The binder covered a mostly helical surface of an archaeal YlbF family regulator, where charged side chains surrounded hydrophobic patches and a loop near the C terminus lay alongside. Every structure and binding outcome here was computed, not measured.

Target sequence: MEMPLSEVIDRFVIVRLKMERIKTEDKKEEYKHYKKVIEDYKKQGFNIKQEWIDKLYETNRKIWDLEHDIRKGKEGLLGLEEVGRRAIQIREINKIRIAIKNEIVEATGSGFKDIKMNHASA

Starting minibinder, 91 residues: MSVEDEIKEILKGISKEELRERAIRAFYFFNGDDPTESPFKPSDPKDLAALVLFFLNAPPFYDGLDDYYGASDEEMAERFWEMVLAAYEEQ

Predicted complex (target, then binder):
């Protein structure tokens, strides 16, 4: 079963962030893999908007920074209330991430929309 | 004092059953469209601690939940609980 384009792009930008922030060679093969999958979608005729990549990157960058702040709590730099507020902010930004992924699904017909509050019919 | 030490004190003596209940409500709060549909209370230190425990040991970008692409909400809630429990036991 082929991974939908929305998921591929999301994972691509996440790997890009990991490479930039952790500065590790360990993610190079994964980066090349998702980049190739994106190119394969383009060869299949999908119009992949740079706007989608940019929006998902910025959204995931915000989540990365908040997760980093949460880890500062392990060092005693932030207390539970401050760390908890960051976790709640991640929830709100994740809604934006999901909306962008659903836009890609609607635009391309690749994949299923991510509906987090599914009613018990599946 | 680390946030881990603070959480250890807040959750001192908590049963596994109660921790699971708080982790599950934290999952539905975090993952749901309407936060008021969960009984999760951000003002309750035990609820907040359960939510934060997930993020303290989760891989970056909470990939543990994303690894279950296509999973039901119940399957994701169980994974969320497993990660909270693992974090709790590592303290």

At the start, the binder's first three helices lay along the target's stretch from I70 to R91, while a loop and the fourth helix reached toward the target's W64, I14 and R11. Each step added mutations to the template, meaning the best design so far. Mutated positions always belong to the binder.

## Step 1: positions 4 and 73

E to Q at position 4 and D to N at position 73 were predicted to be damaging. Both replaced an acid with a neutral amide. Binder E4 had rested against target K74, and D73 had grazed target K116 and M117. Neither amide held a contact, and the binder shifted, possibly because it attracted those lysines less. The template stayed.

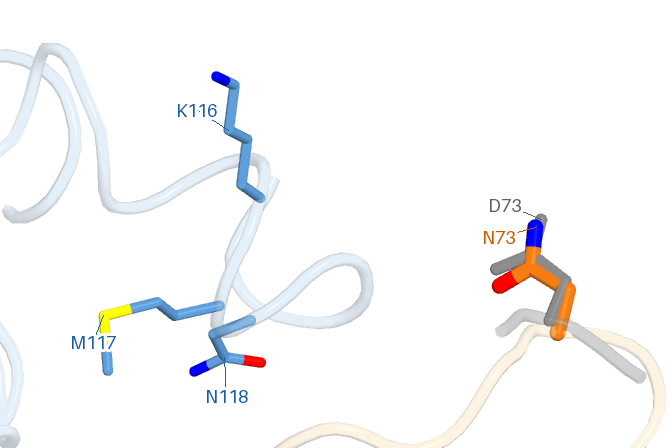
D to N at position 73 near target K116, M117 and N118, with the old side chain gray, the new one orange and target residues blue. In every panel, a dashed line is a polar contact in that particular model; the text goes by what most predictions agree on, which may be fewer bonds.

## Step 2: positions 3, 30 and 34

With V to A at position 3, F to Y at position 30 and D to P at position 34, the design was predicted to bind better. In the first helix, the smaller A3 settled against target G79 and L80, and its backbone hydrogen bond moved from target G73 to L78. Binder Y30 kept the aromatic packing on target I90 and R91, while P34 gave up a faint touch on R91. The binder also moved, so no single mutation could be credited. All three entered the template.

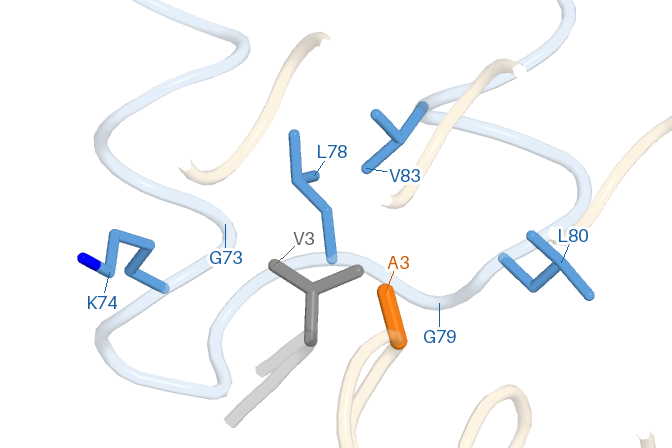
V to A at position 3, with target G73, K74, L78, G79, L80 and V83.

## Step 3: positions 3 and 66

A to Y at position 3 plus D to Y at position 66 was predicted to bind far worse. The bulky Y3 reached target G73, L80 and V83 but lost the backbone bond to L78. In the fourth helix, Y66 traded a salt bridge with target R11 for packing on R97. Crowding and lost charge pairing may both have contributed as the binder shifted. Neither was kept.

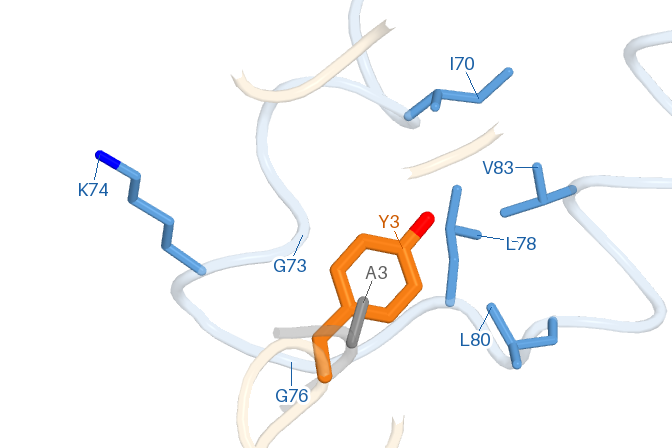
A to Y at position 3, the old binder overlaid on the new pose, with target residues including G73, L80 and V83.

## Step 4: positions 59, 61 and 73

P to R at position 59, F to L at position 61 and D to S at position 73 were predicted to be harmful. The binder's loop residue F61 had nestled among target I14, I63, W64, E67 and H119, whereas leucine made only backbone hydrogen bonds. Position 59 lost its backbone bond to target R71, and S73 reduced a salt bridge with target K116 to a hydrogen bond. Any of these could have mattered, and the template stood.

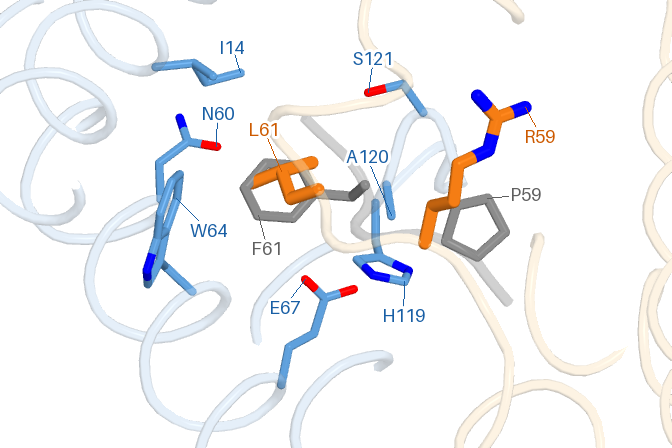
F to L at position 61 and P to R at position 59, with target residues including I14, W64, E67 and H119.

## Step 5: positions 2, 65 and 69

The design carrying S to M at position 2, L to Y at position 65 and Y to K at position 69 was predicted to bind worse. Binder M2 gained packing on target G76, but the fourth helix loosened. Y65 still touched target R11 without leucine's backbone bond to it or packing on I14. K69 lost the tyrosine's contact with target E7, despite its complementary charge. All were dropped.

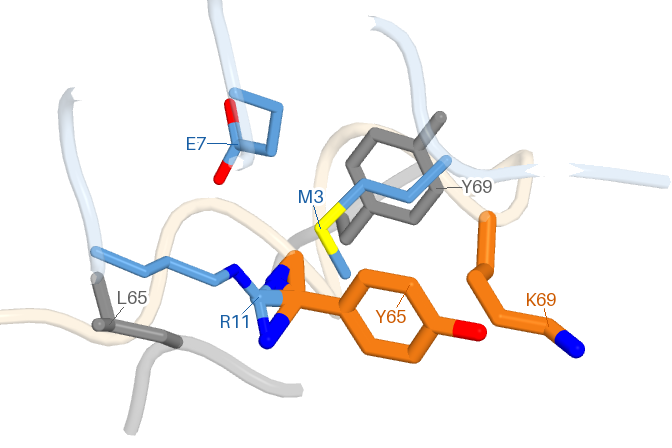
L to Y at position 65 and Y to K at position 69, the old binder overlaid on the new pose, with target M3, E7 and R11.

## Step 6: positions 31, 34 and 51

N to D at position 31, P to R at position 34 and L to V at position 51 were predicted to be very damaging. Binder N31 had packed on target M117 and hydrogen-bonded to its backbone. Aspartate, lacking the amide's donor group, did neither. V51 lost light contact with target A87 and I88, R34 found no partner, and the binder shifted. The template was unchanged.

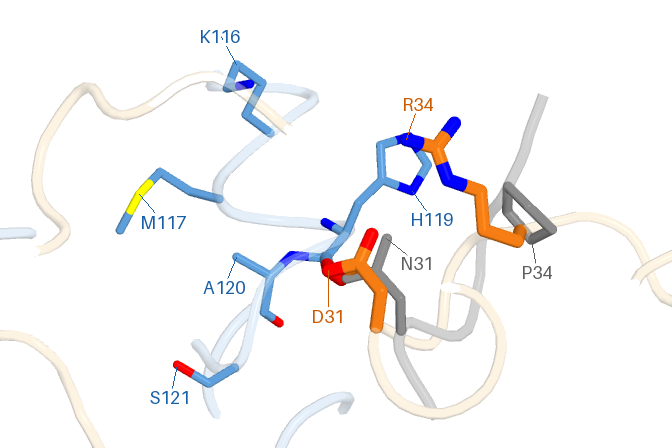
N to D at position 31 and P to R at position 34, with target K116, M117, H119, A120 and S121.

## Step 7: positions 58 and 70

A to K at position 58 and G to F at position 70 were predicted to be advantageous. In the binder's loop, K58 kept the backbone bond to target R71, while its long, positive side chain added packing and a salt bridge with target E67. That was the likelier cause, although binder F70, with no steady contact, might have stabilized the fourth helix by replacing a flexible glycine. Both joined the template.

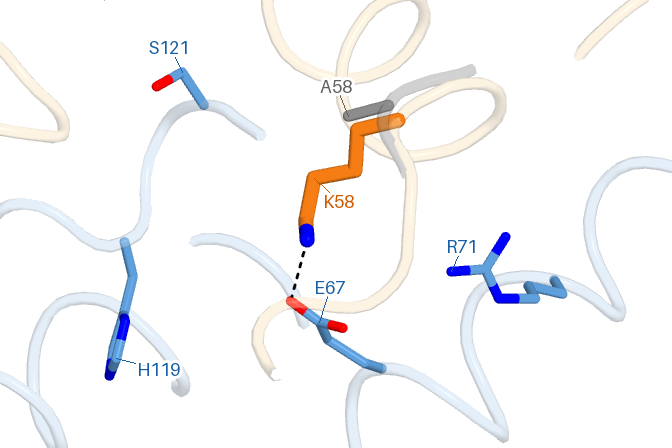
A to K at position 58, with target E67, R71, H119 and S121.

## Step 8: positions 37, 69 and 79

Combining E to G at position 37, Y to S at position 69 and R to K at position 79 gave a design predicted to bind worse. Only position 69 had been in steady contact, its ring lying on target P4 and E7. Serine was probably too short to cover that patch. The template remained.

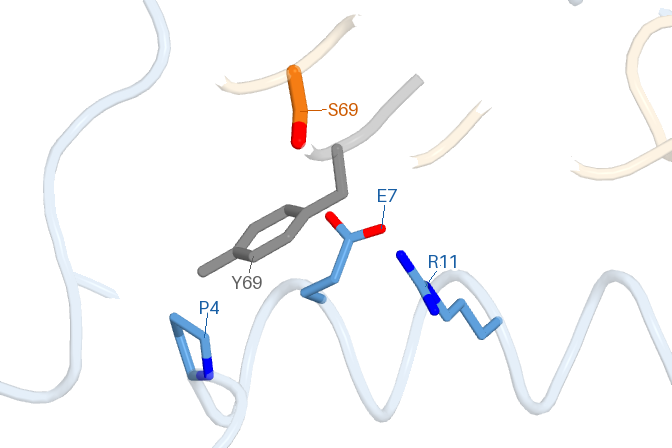
Y to S at position 69, with target P4, E7 and R11.

## Step 9: positions 15 and 33

S to T at position 15 with D to L at position 33 was predicted to be harmful. Position 15 made no contact either way. The binder's loop residue D33 had formed a salt bridge with target K95, and leucine leaned on target K116 instead, apparently a poor substitute for the charge pair. Both were discarded.

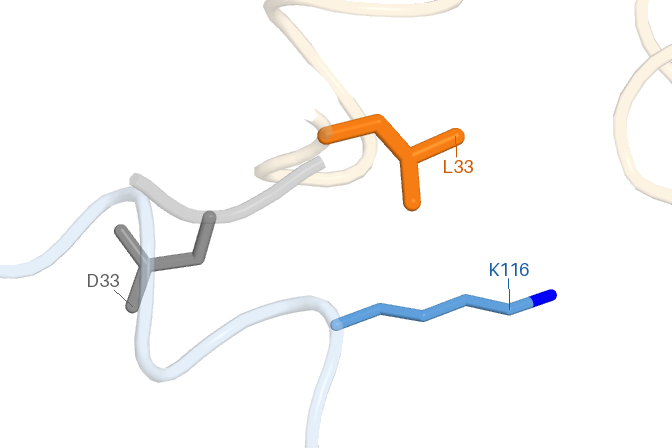
D to L at position 33, the old binder overlaid on the new pose, with target K116.

## Step 10: positions 38 and 61

After S to K at position 38 and F to L at position 61, the design was predicted to bind far worse. Position 38 stayed clear of the target. Leucine again lost the ring's packing around target I14, I63 and W64, keeping just the backbone bond to E67. The salt bridge from binder D66 to target R11 also disappeared. The pocket seemed to need a larger, flatter side chain, and the template was retained.

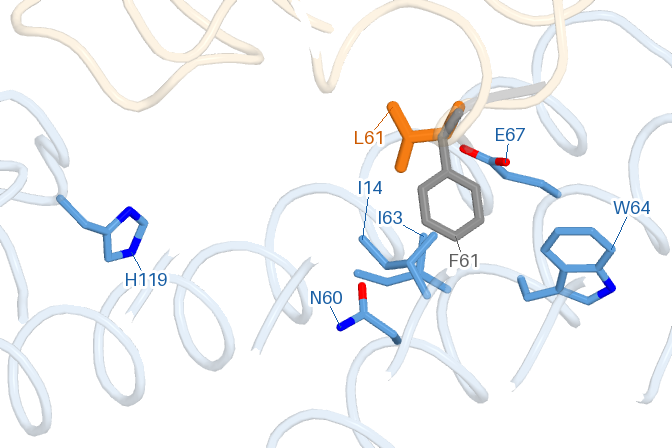
F to L at position 61, with target I14, N60, I63, W64, E67 and H119.

## Step 11: positions 4 and 33

E to F at position 4 and D to L at position 33 were predicted to be damaging. Both hydrophobic replacements lacked steady contacts, where the acids had met target K74 and K95. The binder shifted, and its D66 parted from target R11. These lysines appeared to prefer acidic neighbors. Neither mutation was carried forward.

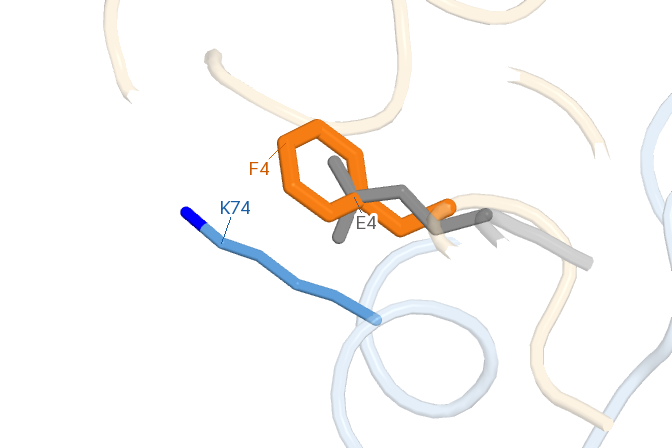
E to F at position 4, with target K74.

## Step 12: positions 4 and 69

Pairing E to F at position 4 with Y to S at position 69 was predicted to be harmful. Contact with target K74 vanished at one site, and with target P4 and E7 at the other. Binder N57 also lost its hydrogen bond to K74. New packing on target A87 and I90 apparently did not compensate, so the template stayed.

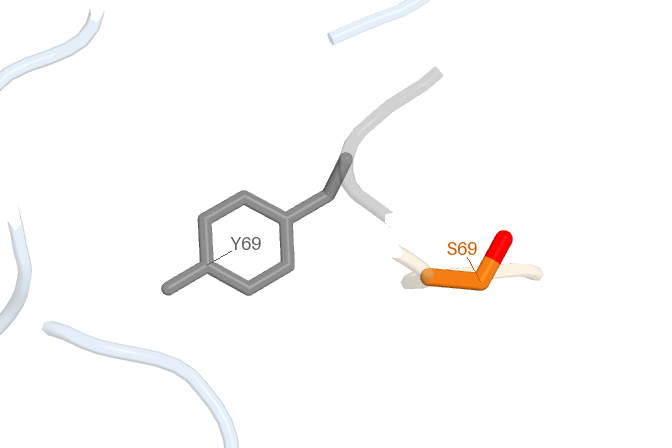
Y to S at position 69, the old binder overlaid on the new pose, with no target residue near enough to draw.

## Step 13: positions 40 and 80

With F to E at position 40 and F to V at position 80, the design was predicted to bind worse. Binder E40 only brushed target I88, V80 lost a faint touch on target A120, and binder K41 gained a salt bridge with target E81. These contacts explained little, and the phenylalanines may have supported the binder's own fold. Both mutations were dropped.

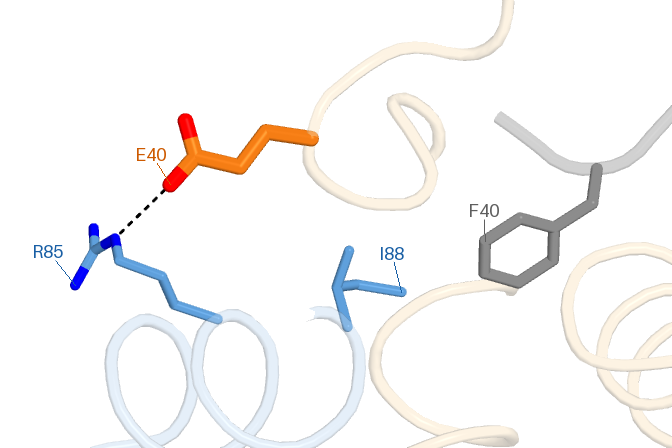
F to E at position 40, the old binder overlaid on the new pose, with target R85 and I88.

## Step 14: positions 63 and 76

D to S at position 63 and M to F at position 76 were predicted to be very harmful. Position 63 had no steady contact before or after. In the fifth helix, the flexible M76 had packed on target S121, which the stiffer phenylalanine did not. The binder shifted and its Y62 left target K18 and I22, perhaps reflecting a disturbed loop. The template stood.

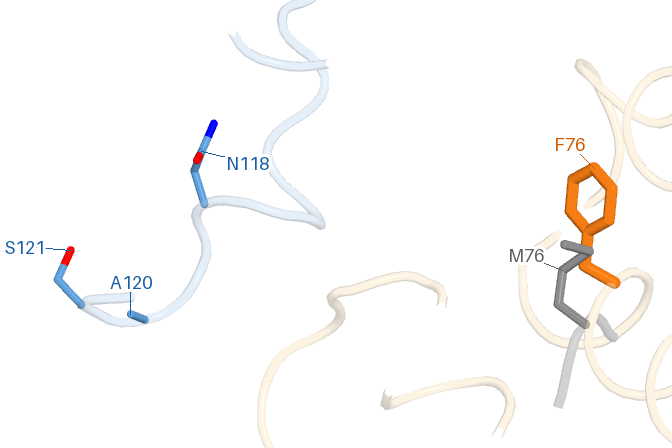
M to F at position 76, with target N118, A120 and S121.

## Step 15: positions 37, 45 and 75

E to G at position 37, P to R at position 45 and E to K at position 75 yielded a design predicted to bind worse. Of these, only R45 reached the target, forming a salt bridge with E81. However, the binder moved, and its A3 came off target G73 and L80, which may have outweighed the gain. None was kept.

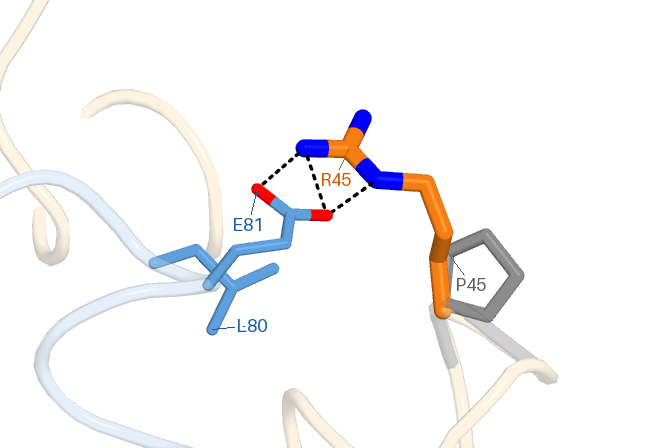
P to R at position 45, with target L80 and E81.

## Step 16: positions 7 and 55

I to V at position 7 and F to A at position 55 were predicted to be tolerated, with binding about the same. Binder V7 barely reached target L80, and A55 kept target I70 but lost A87. Binder L51 and L56 picked up target A87 and V83, so neighbors in the third helix may have made up for the missing ring. Without a gain, the template stayed.

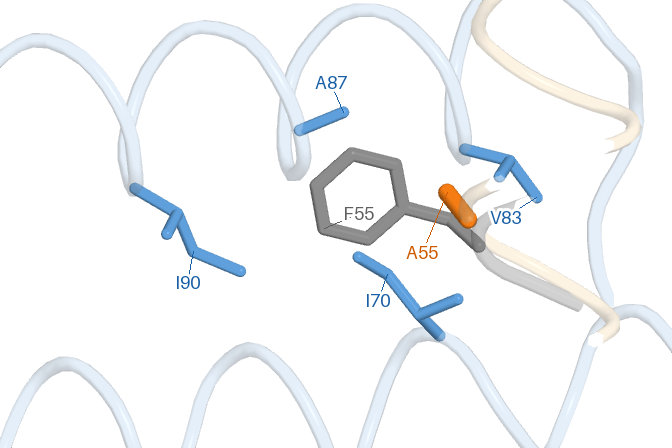
F to A at position 55, with target I70, V83, A87 and I90.

## Step 17: positions 29, 51 and 66

F to Y at position 29, L to T at position 51 and D to R at position 66 were predicted to be highly damaging. Binder Y29 held target R91 but lost I88, and T51 lost its light contacts. R66 put a positive charge by target R11, leaving a backbone bond in place of the salt bridge. Repulsion plausibly contributed as the binder shifted. None was adopted.

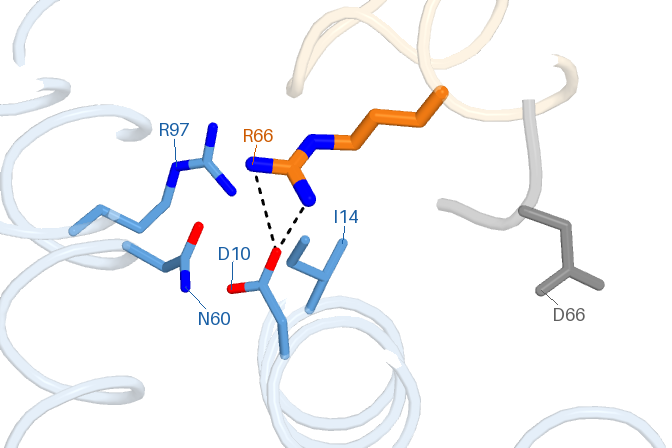
D to R at position 66, the old binder overlaid on the new pose, with target D10, I14, N60 and R97.

## The resulting design

The best design was the template from step 7, with A3, Y30, P34, K58 and F70. It was predicted to bind far better than the start, with a confidently modelled interface.

Final sequence: MSAEDEIKEILKGISKEELRERAIRAFYFYNGDPPTESPFKPSDPKDLAALVLFFLNKPPFYDGLDDYYFASDEEMAERFWEMVLAAYEEQ

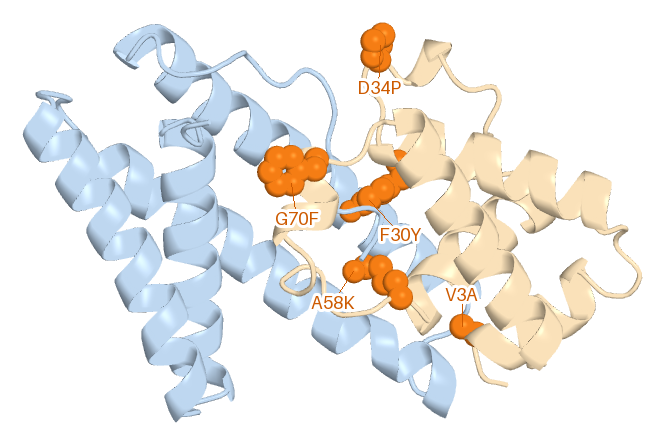
The final complex, target pale blue and binder pale orange, with side chains that differ from the start as orange spheres.

Because mutations came in groups, the lessons for individual positions were inferences. The predictions favored aromatic binder residues at position 61, among target I14, I63 and W64, at position 69, over target P4 and E7, and at position 30, against target I90 and R91. They also favored a small residue at position 3 beside target L80, leucine at positions 51 and 65, N31 by target M117, and M76 by target S121.

For charge, the predictions favored acids at binder positions 4, 33, 66 and 73, facing target K74, K95, R11 and K116, and lysine at position 58, facing target E67. They argued against removing those acids, shrinking F61 or Y69, or accepting a new salt bridge that came with lost packing around target L80.